# Fitting a helical minibinder to a RelE/ParE family toxin

A binder for this site has to cover tryptophan, isoleucine and methionine side chains while accommodating the arginines, glutamates and exposed backbone around them. Burying nonpolar surface is generally favorable, but burying a polar group without a partner is costly, and here the two kinds of surface lie side by side. The target is a bacterial type II toxin-antitoxin system toxin of the RelE/ParE family.

Target sequence: MQIEWGIRAIRDMRRLDARDRERVIAKIEQYAENPTSLARQVIALTDSPYRRLRVGQHRVIFATEHGEPATLVVLRVRHRREAYD

Starting 92-residue minibinder: NLPEGAKTMIYLLRQTLKNIKETLESFPRQLERLYRRLKGEGEEGEEPISEEEFRRRVKELVRDTIEKIKRLIAYAAEAIKIIIEIILKALQ

Backbone model:
């Protein structure tokens, strides 16, 4: 699966320290390689095409777009205390 | 050697550049696939399409490809801006 970082996700990543950025990148790469390996860390968001991946104290909002290859689109990287917690 | 914060943002830029490359490389494959369906030579499970449907789908493919490239370039520009800000701040 290809990984696309949207403009808001890029800006969200800037706000993280380098260690948290590395953790988010590693988890996103793991999910793109093998989605089932992180199934317990992922939930579908109600009434939307979006999903949420847990990465420590952060939540990654993403969607999957069909294609060859399919694309994992990272939309937001939020702290658990923000709008989703 | 670059500041550590810049390395992870450079990774994001490289991912975006890879996506641009893949989008551009995908266009001729998708166009050829549509043309084969027009000629009745589509892959298993693909219905032939009319000349009218072919023209419609080519227009959509071109539009969608151009819009995706524009989006990805904006993402790359944002990543570049952030990388420069990190590097310049490290020089203070």
């Amino acid at each position: 699966m290809q990984i696309e970082w949207g403009i808001r996700a890029i800006r969200d990543m800037r706000r993280l320290d380098a260690r948290d950025r590395e953790r988010v990148i590693a988890k996103i790469e793991q999910y793109a390689e093998n989605p089932t390996s992180l199934a317990r860390q992922v939930i579908a968001l109600t009434d939307s095409p979006y999903r949420r991946l847990r990465v420590g104290q952060h939540r990654v909002i993403f969607a999957t777009e069909h294609g060859e290859p399919a694309t994992l689109v990272v939309l937001r990287v939020r702290h658990r205390r923000e709008a989703y917690d | 050697n670059l500041p550590e914060g810049a390395k992870t943002m450079i990774y994001l830029l490289r991912q975006t550049l890879k996506n641009i490359k893949e989008t551009l490389e995908s266009f001729p494959r998708q166009l050829e696939r549509l043309y084969r369906r027009l000629k009745g030579e589509g892959e298993e499970g693909e219905e032939p399409i009319s000349e009218e449907e072919f023209r419609r789908r080519v227009k959509e493919l071109v539009r969608d490809t151009i819009e995706k490239i524009k989006r990805l370039i904006a993402y790359a520009a944002e990543a570049i801006k952030i990388i420069i800000e990190i590097i310049l701040k490290a020089l203070q």

All structures and outcomes here are computed, and none has been tested in the laboratory.

At the start, binder helix 1 runs past target Arg21, Ile25 and Trp5 toward the Glu68 loop, while binder helix 2 lies along target Glu4 to Arg14. Every replacement is in the binder. Each mutant is made from and compared with the reference, the best design up to that point.

## Helix 2 beside target Arg14 and Trp5

With p.Ile82Gln, computed binding is about the same. Binder Ile82 rests against target Ile10 and Arg14, whereas glutamine hydrogen-bonds to Arg14, and binder Glu78 picks up contact with Ile10. Nonpolar packing and a polar bond seem to trade evenly here, and the reference keeps isoleucine.

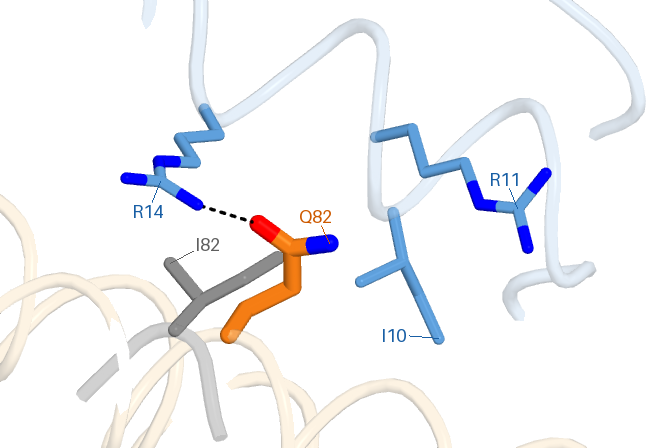
The p.Ile82Gln site with target Ile10, Arg11 and Arg14; in the close-ups, the old side chain is gray, the new one orange and target residues blue. In every panel, a dashed line is a polar contact in that particular model; some don't hold up in repeat predictions, and the text doesn't count them.

The replacement p.Tyr75Gln is predicted to boost binding greatly. Binder Tyr75 lies across target Glu4, Trp5, Gly6 and Ile7, where a strand turns into a helix. Glutamine gives up Ile7, keeps the rest and adds a hydrogen bond to Glu4. A slender, neutral amide probably suits this partly polar corner better than a rigid ring. This mutant becomes the reference.

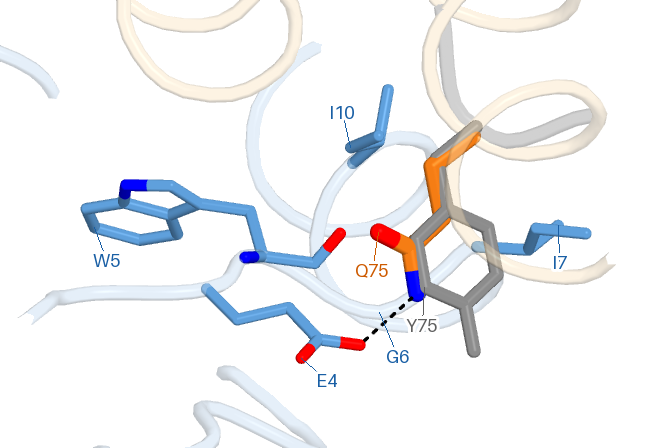
The p.Tyr75Gln site with target Glu4, Trp5, Gly6, Ile7 and Ile10.

With p.Gln75Arg, predicted binding is weaker. Arginine forms a salt bridge with target Glu4 and reaches Ile7 and Ile10, but no longer lies against Trp5. Binder Gln15 also loses its hydrogen bond to that tryptophan. The longer side chain appears to disturb the fit by more than the charge pair repays, so Gln75 stays.

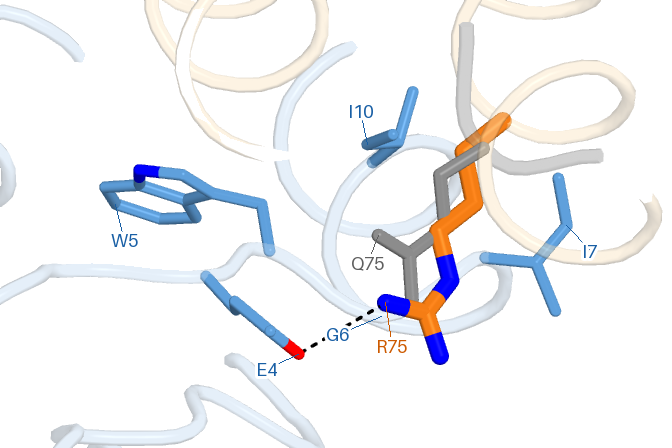
The p.Gln75Arg site with target Glu4, Trp5, Gly6, Ile7 and Ile10.

## The nonpolar patch and its charged border

The mutant carrying p.Leu12Asn and p.Glu78Asp is expected to be a weaker binder. Binder Leu12 covers a nonpolar patch formed by target Trp5, Ile10, Met13 and Ile25, of which asparagine reaches only Ile10. Aspartate, a methylene shorter than Glu78, loses both the salt bridge to target Arg11 and the packing on Ile7. Either loss could explain the decline, and neither replacement is kept.

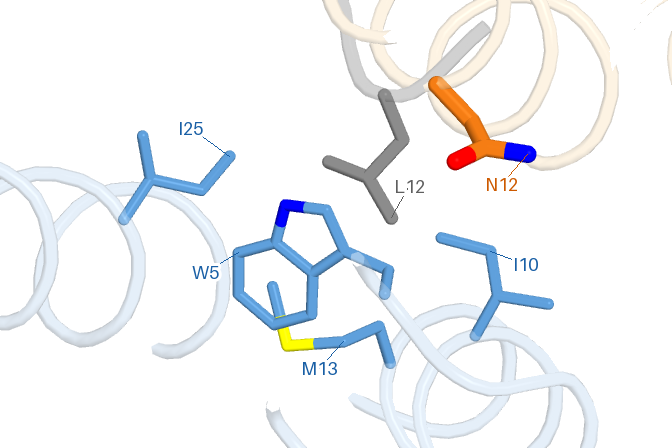
The p.Leu12Asn site with target Trp5, Ile10, Met13 and Ile25.

Computed binding goes down with p.Met9Ser and p.Arg71Pro together. Binder Met9 leans on target Met13, while serine only grazes Arg21. Proline gives up the salt bridges from binder Arg71 to target Glu4 and Glu65, touching Ile7 instead, and its missing backbone NH may strain helix 2. The binder shifts on the target, with Leu12 leaving target Trp5 and Ile10. The reference stands.

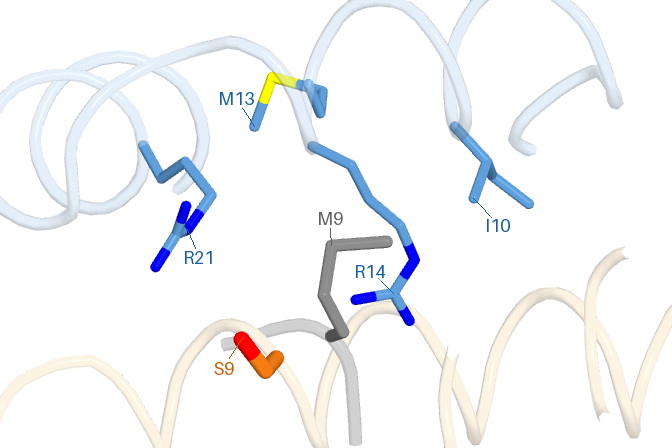
The p.Met9Ser site with target Ile10, Met13, Arg14 and Arg21.

For p.Leu72Gln with p.Glu85Lys, the predicted effect is negative. Binder Leu72 packs against target Glu4, which glutamine hardly reaches. Binder Glu85 forms a salt bridge with target Arg14, and lysine removes it while bringing a like charge nearby. The charge reversal is a plausible cause, but it cannot be separated from the lost packing. Both replacements are dropped.

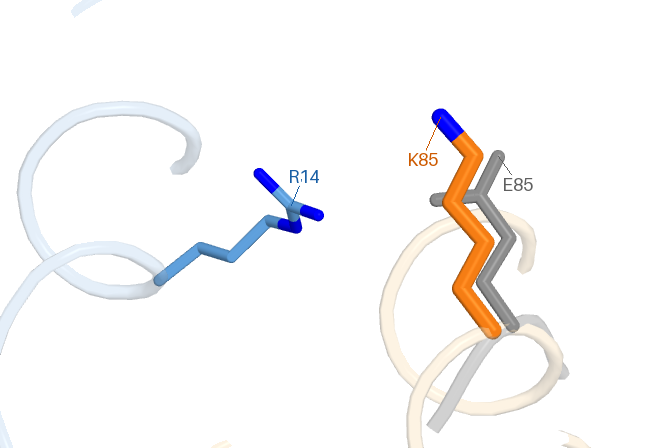
The p.Glu85Lys site with target Arg14.

The pair p.Met9Glu and p.Ala79Asp is predicted to diminish binding sharply. In the reference, binder Met9 contacts target Met13 and binder Ala79 sits just within reach of target Ile10. The mutant has no reliable placement on the target, so its contacts cannot be read. Bringing carboxylates up to nonpolar side chains may cost too much in lost hydration. The pair is discarded.

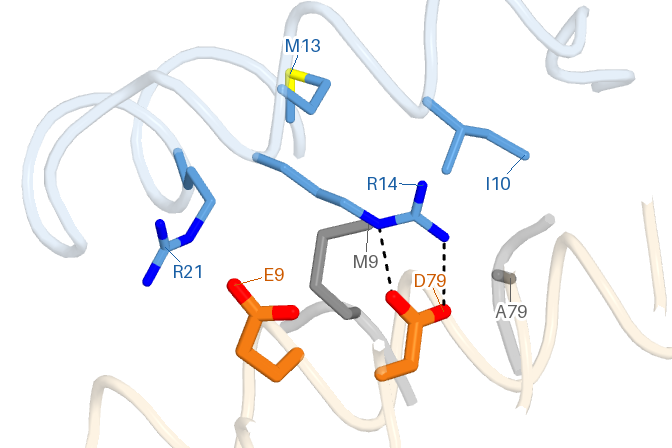
The p.Met9Glu and p.Ala79Asp sites with target Ile10, Met13, Arg14 and Arg21.

## The target's strand edge and the surface around Trp5

With p.Asn19Asp, predicted binding is far weaker. Binder Asn19 rests on target Gln2 and hydrogen-bonds to the backbone of Ile3. Aspartate has almost the same shape, yet the modelled complex has no dependable arrangement. Its side chain cannot donate a hydrogen bond and brings negative charge close to target Glu4, either of which could explain so large an effect. Asn19 is retained.

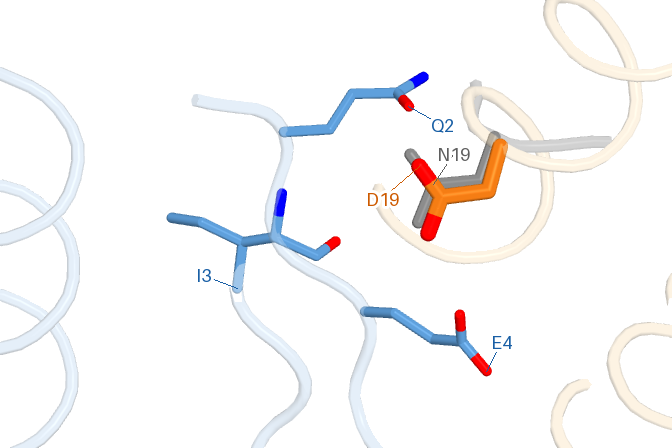
The p.Asn19Asp site with target Gln2, Ile3 and Glu4.

Combining p.Met9Leu with p.Gln75Phe makes computed binding go down steeply. Binder Leu9 contacts target Ile10 in place of Met13. Binder Phe75 settles on target Trp5 and Ile10, abandoning Gly6 and the hydrogen bond to Glu4, while binder Leu12 loses Ile10. The result agrees with the earlier preference for glutamine over tyrosine, though Leu9 may share the blame. The reference is unchanged.

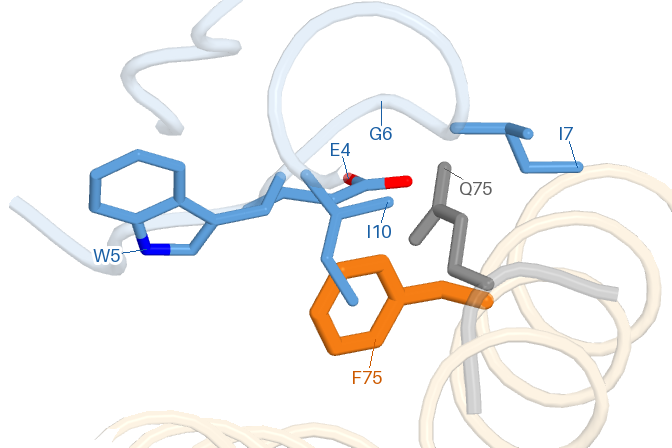
The p.Gln75Phe site with target Glu4, Trp5, Gly6, Ile7 and Ile10.

A mutant with p.Leu12Trp and p.Glu85Met has weaker predicted binding. Binder Trp12 hydrogen-bonds to the backbone of target Trp5 and reaches Ile7, but leaves Met13 and Ile25. Binder Gln15 and Gln75 both lose their hold on target Trp5, suggesting that the large ring crowds them. Methionine also forfeits the salt bridge from binder Glu85 to target Arg14. Neither change is adopted.

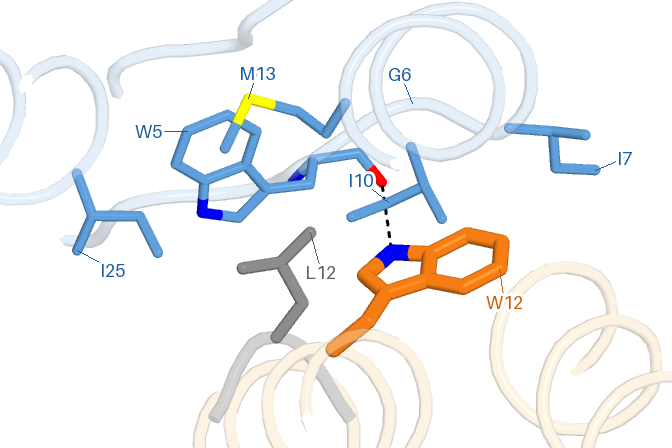
The p.Leu12Trp site with target Trp5, Gly6, Ile7, Ile10, Met13 and Ile25.

The replacement p.Tyr11Lys leaves computed binding essentially level. Binder Tyr11 lies on target Ile25 and hydrogen-bonds to Glu29. Lysine does a similar job, packing on Ile25 and forming a salt bridge with Glu29. A nonpolar stem with a hydrogen-bond donor at its tip seems sufficient here. The reference keeps tyrosine.

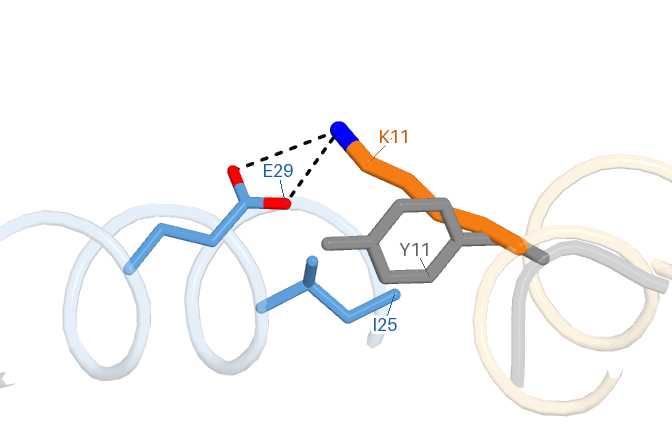
The p.Tyr11Lys site with target Ile25 and Glu29.

## Facing target Arg21 and Ile10

The p.Gly5Ala mutant is expected to be a stronger binder. Both glycine and alanine only brush target Arg21. That arginine gains a salt bridge with binder Glu4 and loses a hydrogen bond with binder Thr8, so the contacts offer no clear explanation. Alanine favors helices more than glycine does and may steady the start of helix 1. Ala5 enters the reference.

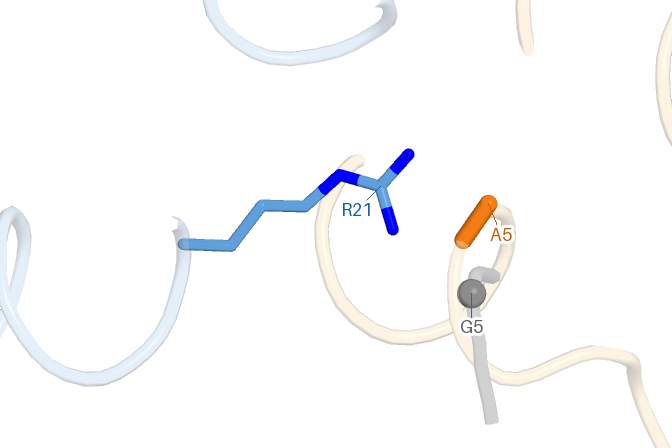
The p.Gly5Ala site with target Arg21.

For p.Glu4Ser with p.Ala79Leu, the predicted effect is positive. Binder Glu4 pairs with target Arg21 and touches Ala18, but also sits near the like charge of target Glu22. Serine removes that repulsion and hydrogen-bonds to Arg21, as binder Thr8 now does again. Binder Leu79 packs against target Ile10, which alanine scarcely reaches. Either replacement could supply the gain, and both are carried into the new reference.

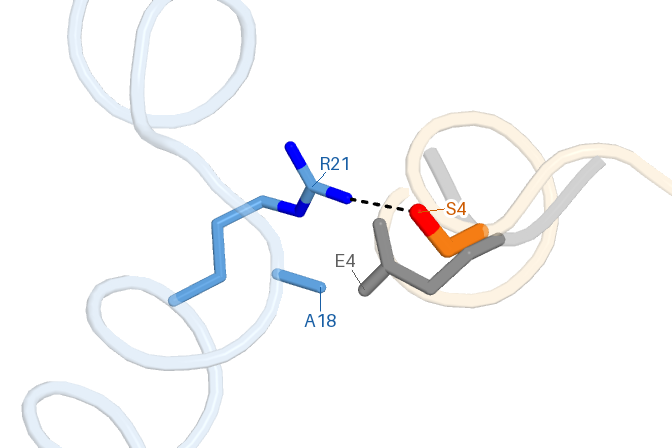
The p.Glu4Ser site with target Ala18 and Arg21.

Computed binding goes down with p.Leu79Phe. Phenylalanine keeps leucine's contact with target Ile10 and adds Trp5, but binder Arg71 and Gln75 lose their packing against target Glu4. The ring may be too bulky for helix 2 to sit as closely along the strand. Leu79 remains.

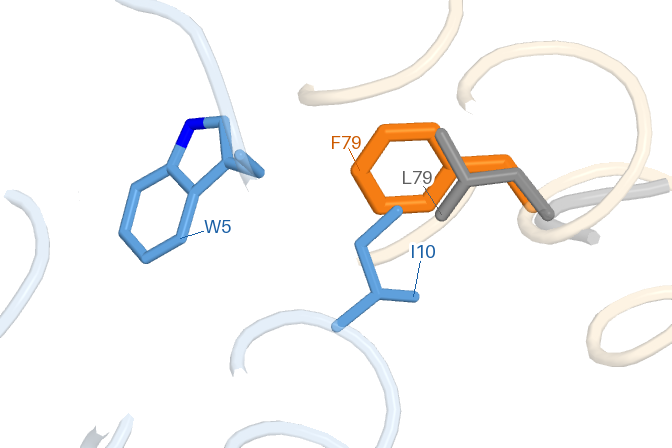
The p.Leu79Phe site with target Trp5 and Ile10.

With p.Gln75Asn and p.Leu79Glu, predicted binding is much weaker. The binder changes position, and neither new side chain holds a lasting contact. Gone are the interactions of binder Gln75 with target Glu4, Trp5 and Gly6, and of binder Leu79 with target Ile10. Asparagine may be too short, and glutamate again puts an acid at position 79, but their shares are unresolved. Both are rejected.

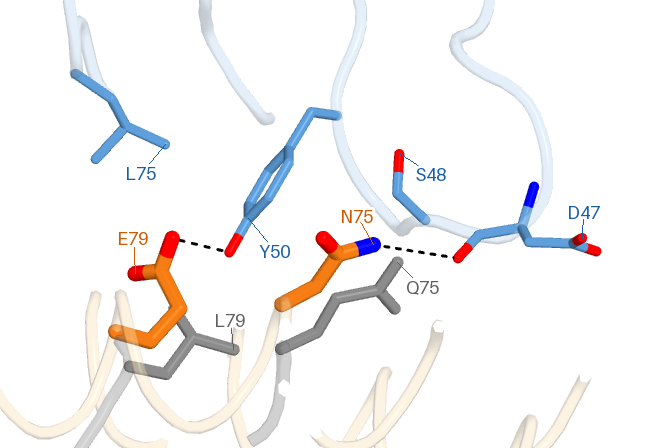
The p.Gln75Asn and p.Leu79Glu sites, with the old binder laid onto the new pose and target Asp47, Ser48, Tyr50 and Leu75 drawn.

Together, p.Ser4Glu and p.Met9Glu are predicted to diminish binding. Binder Glu4 finds no stable partner to replace serine's hydrogen bond with target Arg21. Binder Glu9 loses methionine's packing on target Met13 and only skims Arg14, despite their opposite charges. The decline is milder than when Glu9 accompanies Asp79, which hints that Asp79 is costly, although the backgrounds differ. The reference is kept.

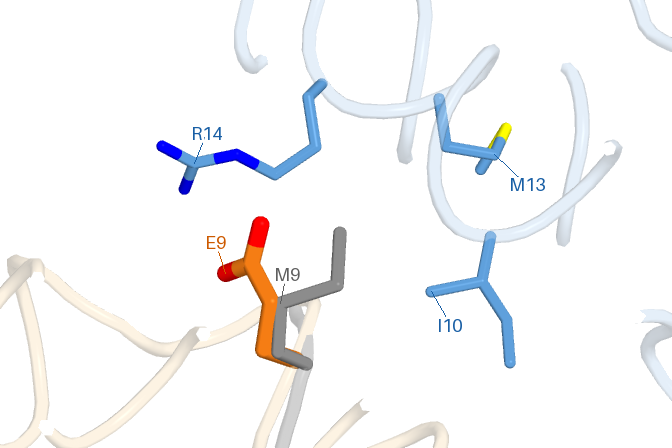
The p.Met9Glu site with target Ile10, Met13 and Arg14.

## Along helix 1 to the target's Glu68 loop

The mutant with p.Leu12Phe and p.Arg33Leu is expected to be a weaker binder. In the present reference, binder Leu12 packs only on target Trp5, and phenylalanine extends this to Ile10, Met13 and Ile25. However, binder Met9 loses target Met13, binder Gln15 loses its hydrogen bond to target Glu29, and Leu33 cannot replace arginine's salt bridge to target Glu68. Wider coverage evidently does not outweigh the combined costs, and the pair is set aside.

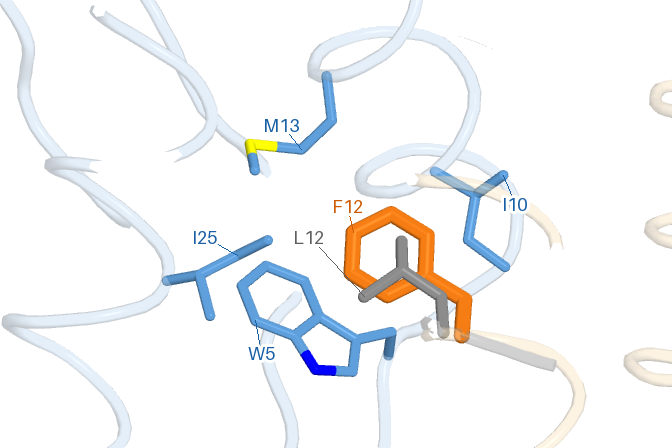
The p.Leu12Phe site with target Trp5, Ile10, Met13 and Ile25.

With p.Ser4Asp, computed binding hardly moves. Aspartate rests against target Ala18 and gives up serine's hydrogen bond to Arg21. That bond therefore seems dispensable, and a short acid is tolerated at this end of the helix. The reference keeps Ser4.

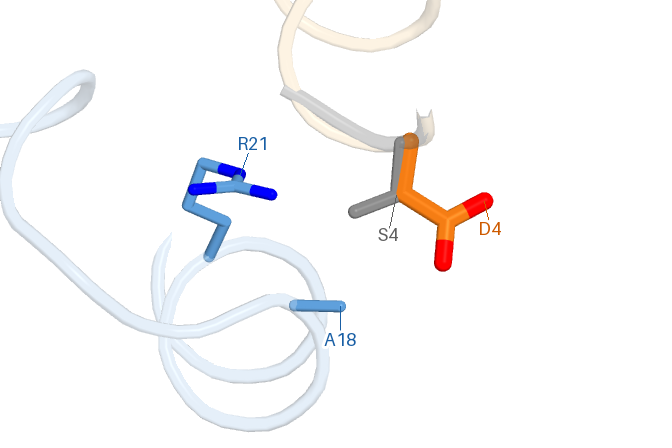
The p.Ser4Asp site with target Ala18 and Arg21.

The predicted effect of p.Ser26Asn is neutral. Binder Ser26 hydrogen-bonds to the backbone of target Glu68, while asparagine makes only glancing contact. A bond to an exposed loop competes with water and may add little. Ser26 stays.

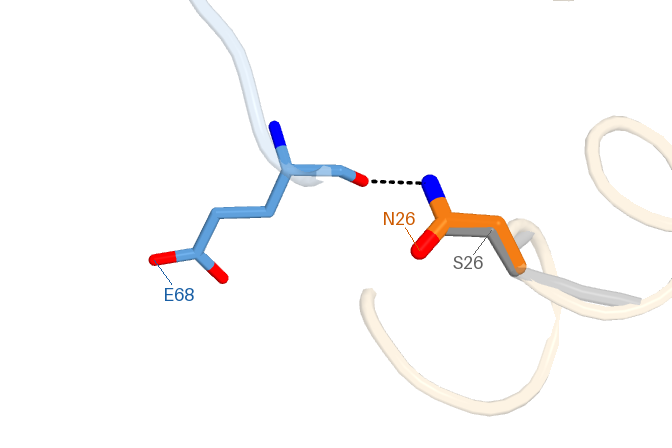
The p.Ser26Asn site with target Glu68.

## What the target asks of a binder

The best design carries p.Glu4Ser, p.Gly5Ala, p.Tyr75Gln and p.Ala79Leu. Its interface is modelled with confidence, and its predicted binding is far stronger than that of the starting design.

Final sequence: NLPSAAKTMIYLLRQTLKNIKETLESFPRQLERLYRRLKGEGEEGEEPISEEEFRRRVKELVRDTIEKIKRLIAQAAELIKIIIEIILKALQ

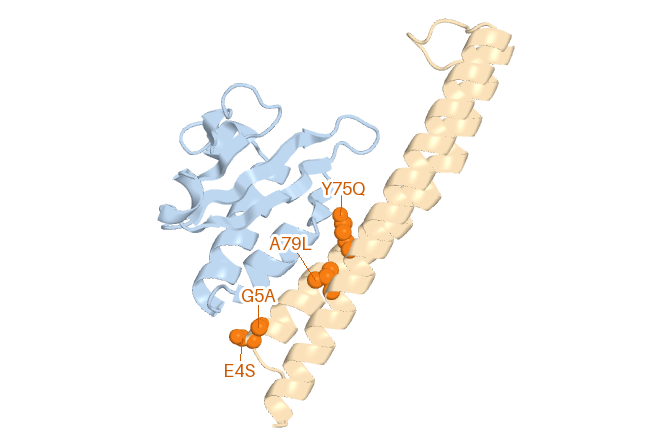
The whole final complex, with the target pale blue, the binder pale orange and side chains that differ from the start as orange spheres.

The predictions most clearly favor neutral amides along the target's strand: binder Asn19 at the backbone of target Ile3, and binder Gln75 beside target Glu4, Trp5 and Gly6. Over the nonpolar patch, they favor medium-sized nonpolar side chains, with binder Met9 on target Met13, Leu12 on target Trp5 and Leu79 on target Ile10, though much of that evidence comes from paired replacements. They also prefer alanine to glycine at binder position 5.

Around the border, the favored design pairs binder Arg33 with target Glu68, binder Arg71 with target Glu4 and Glu65, binder Glu78 with target Arg11, and binder Glu85 with target Arg14. None of these is tested alone. Binder positions 4, 11, 26 and 82 each accept an alternative with little predicted change.

The predictions argue against aspartate at binder position 19, tyrosine or arginine at 75, and phenylalanine at 79. Paired replacements also caution against acids at 9 and 79, aromatic rings or asparagine at 12, phenylalanine or asparagine at 75, and proline within helix 2. Overall, they favor side chains that match the local polarity and leave their neighbors' contacts intact over those that simply touch more of the target.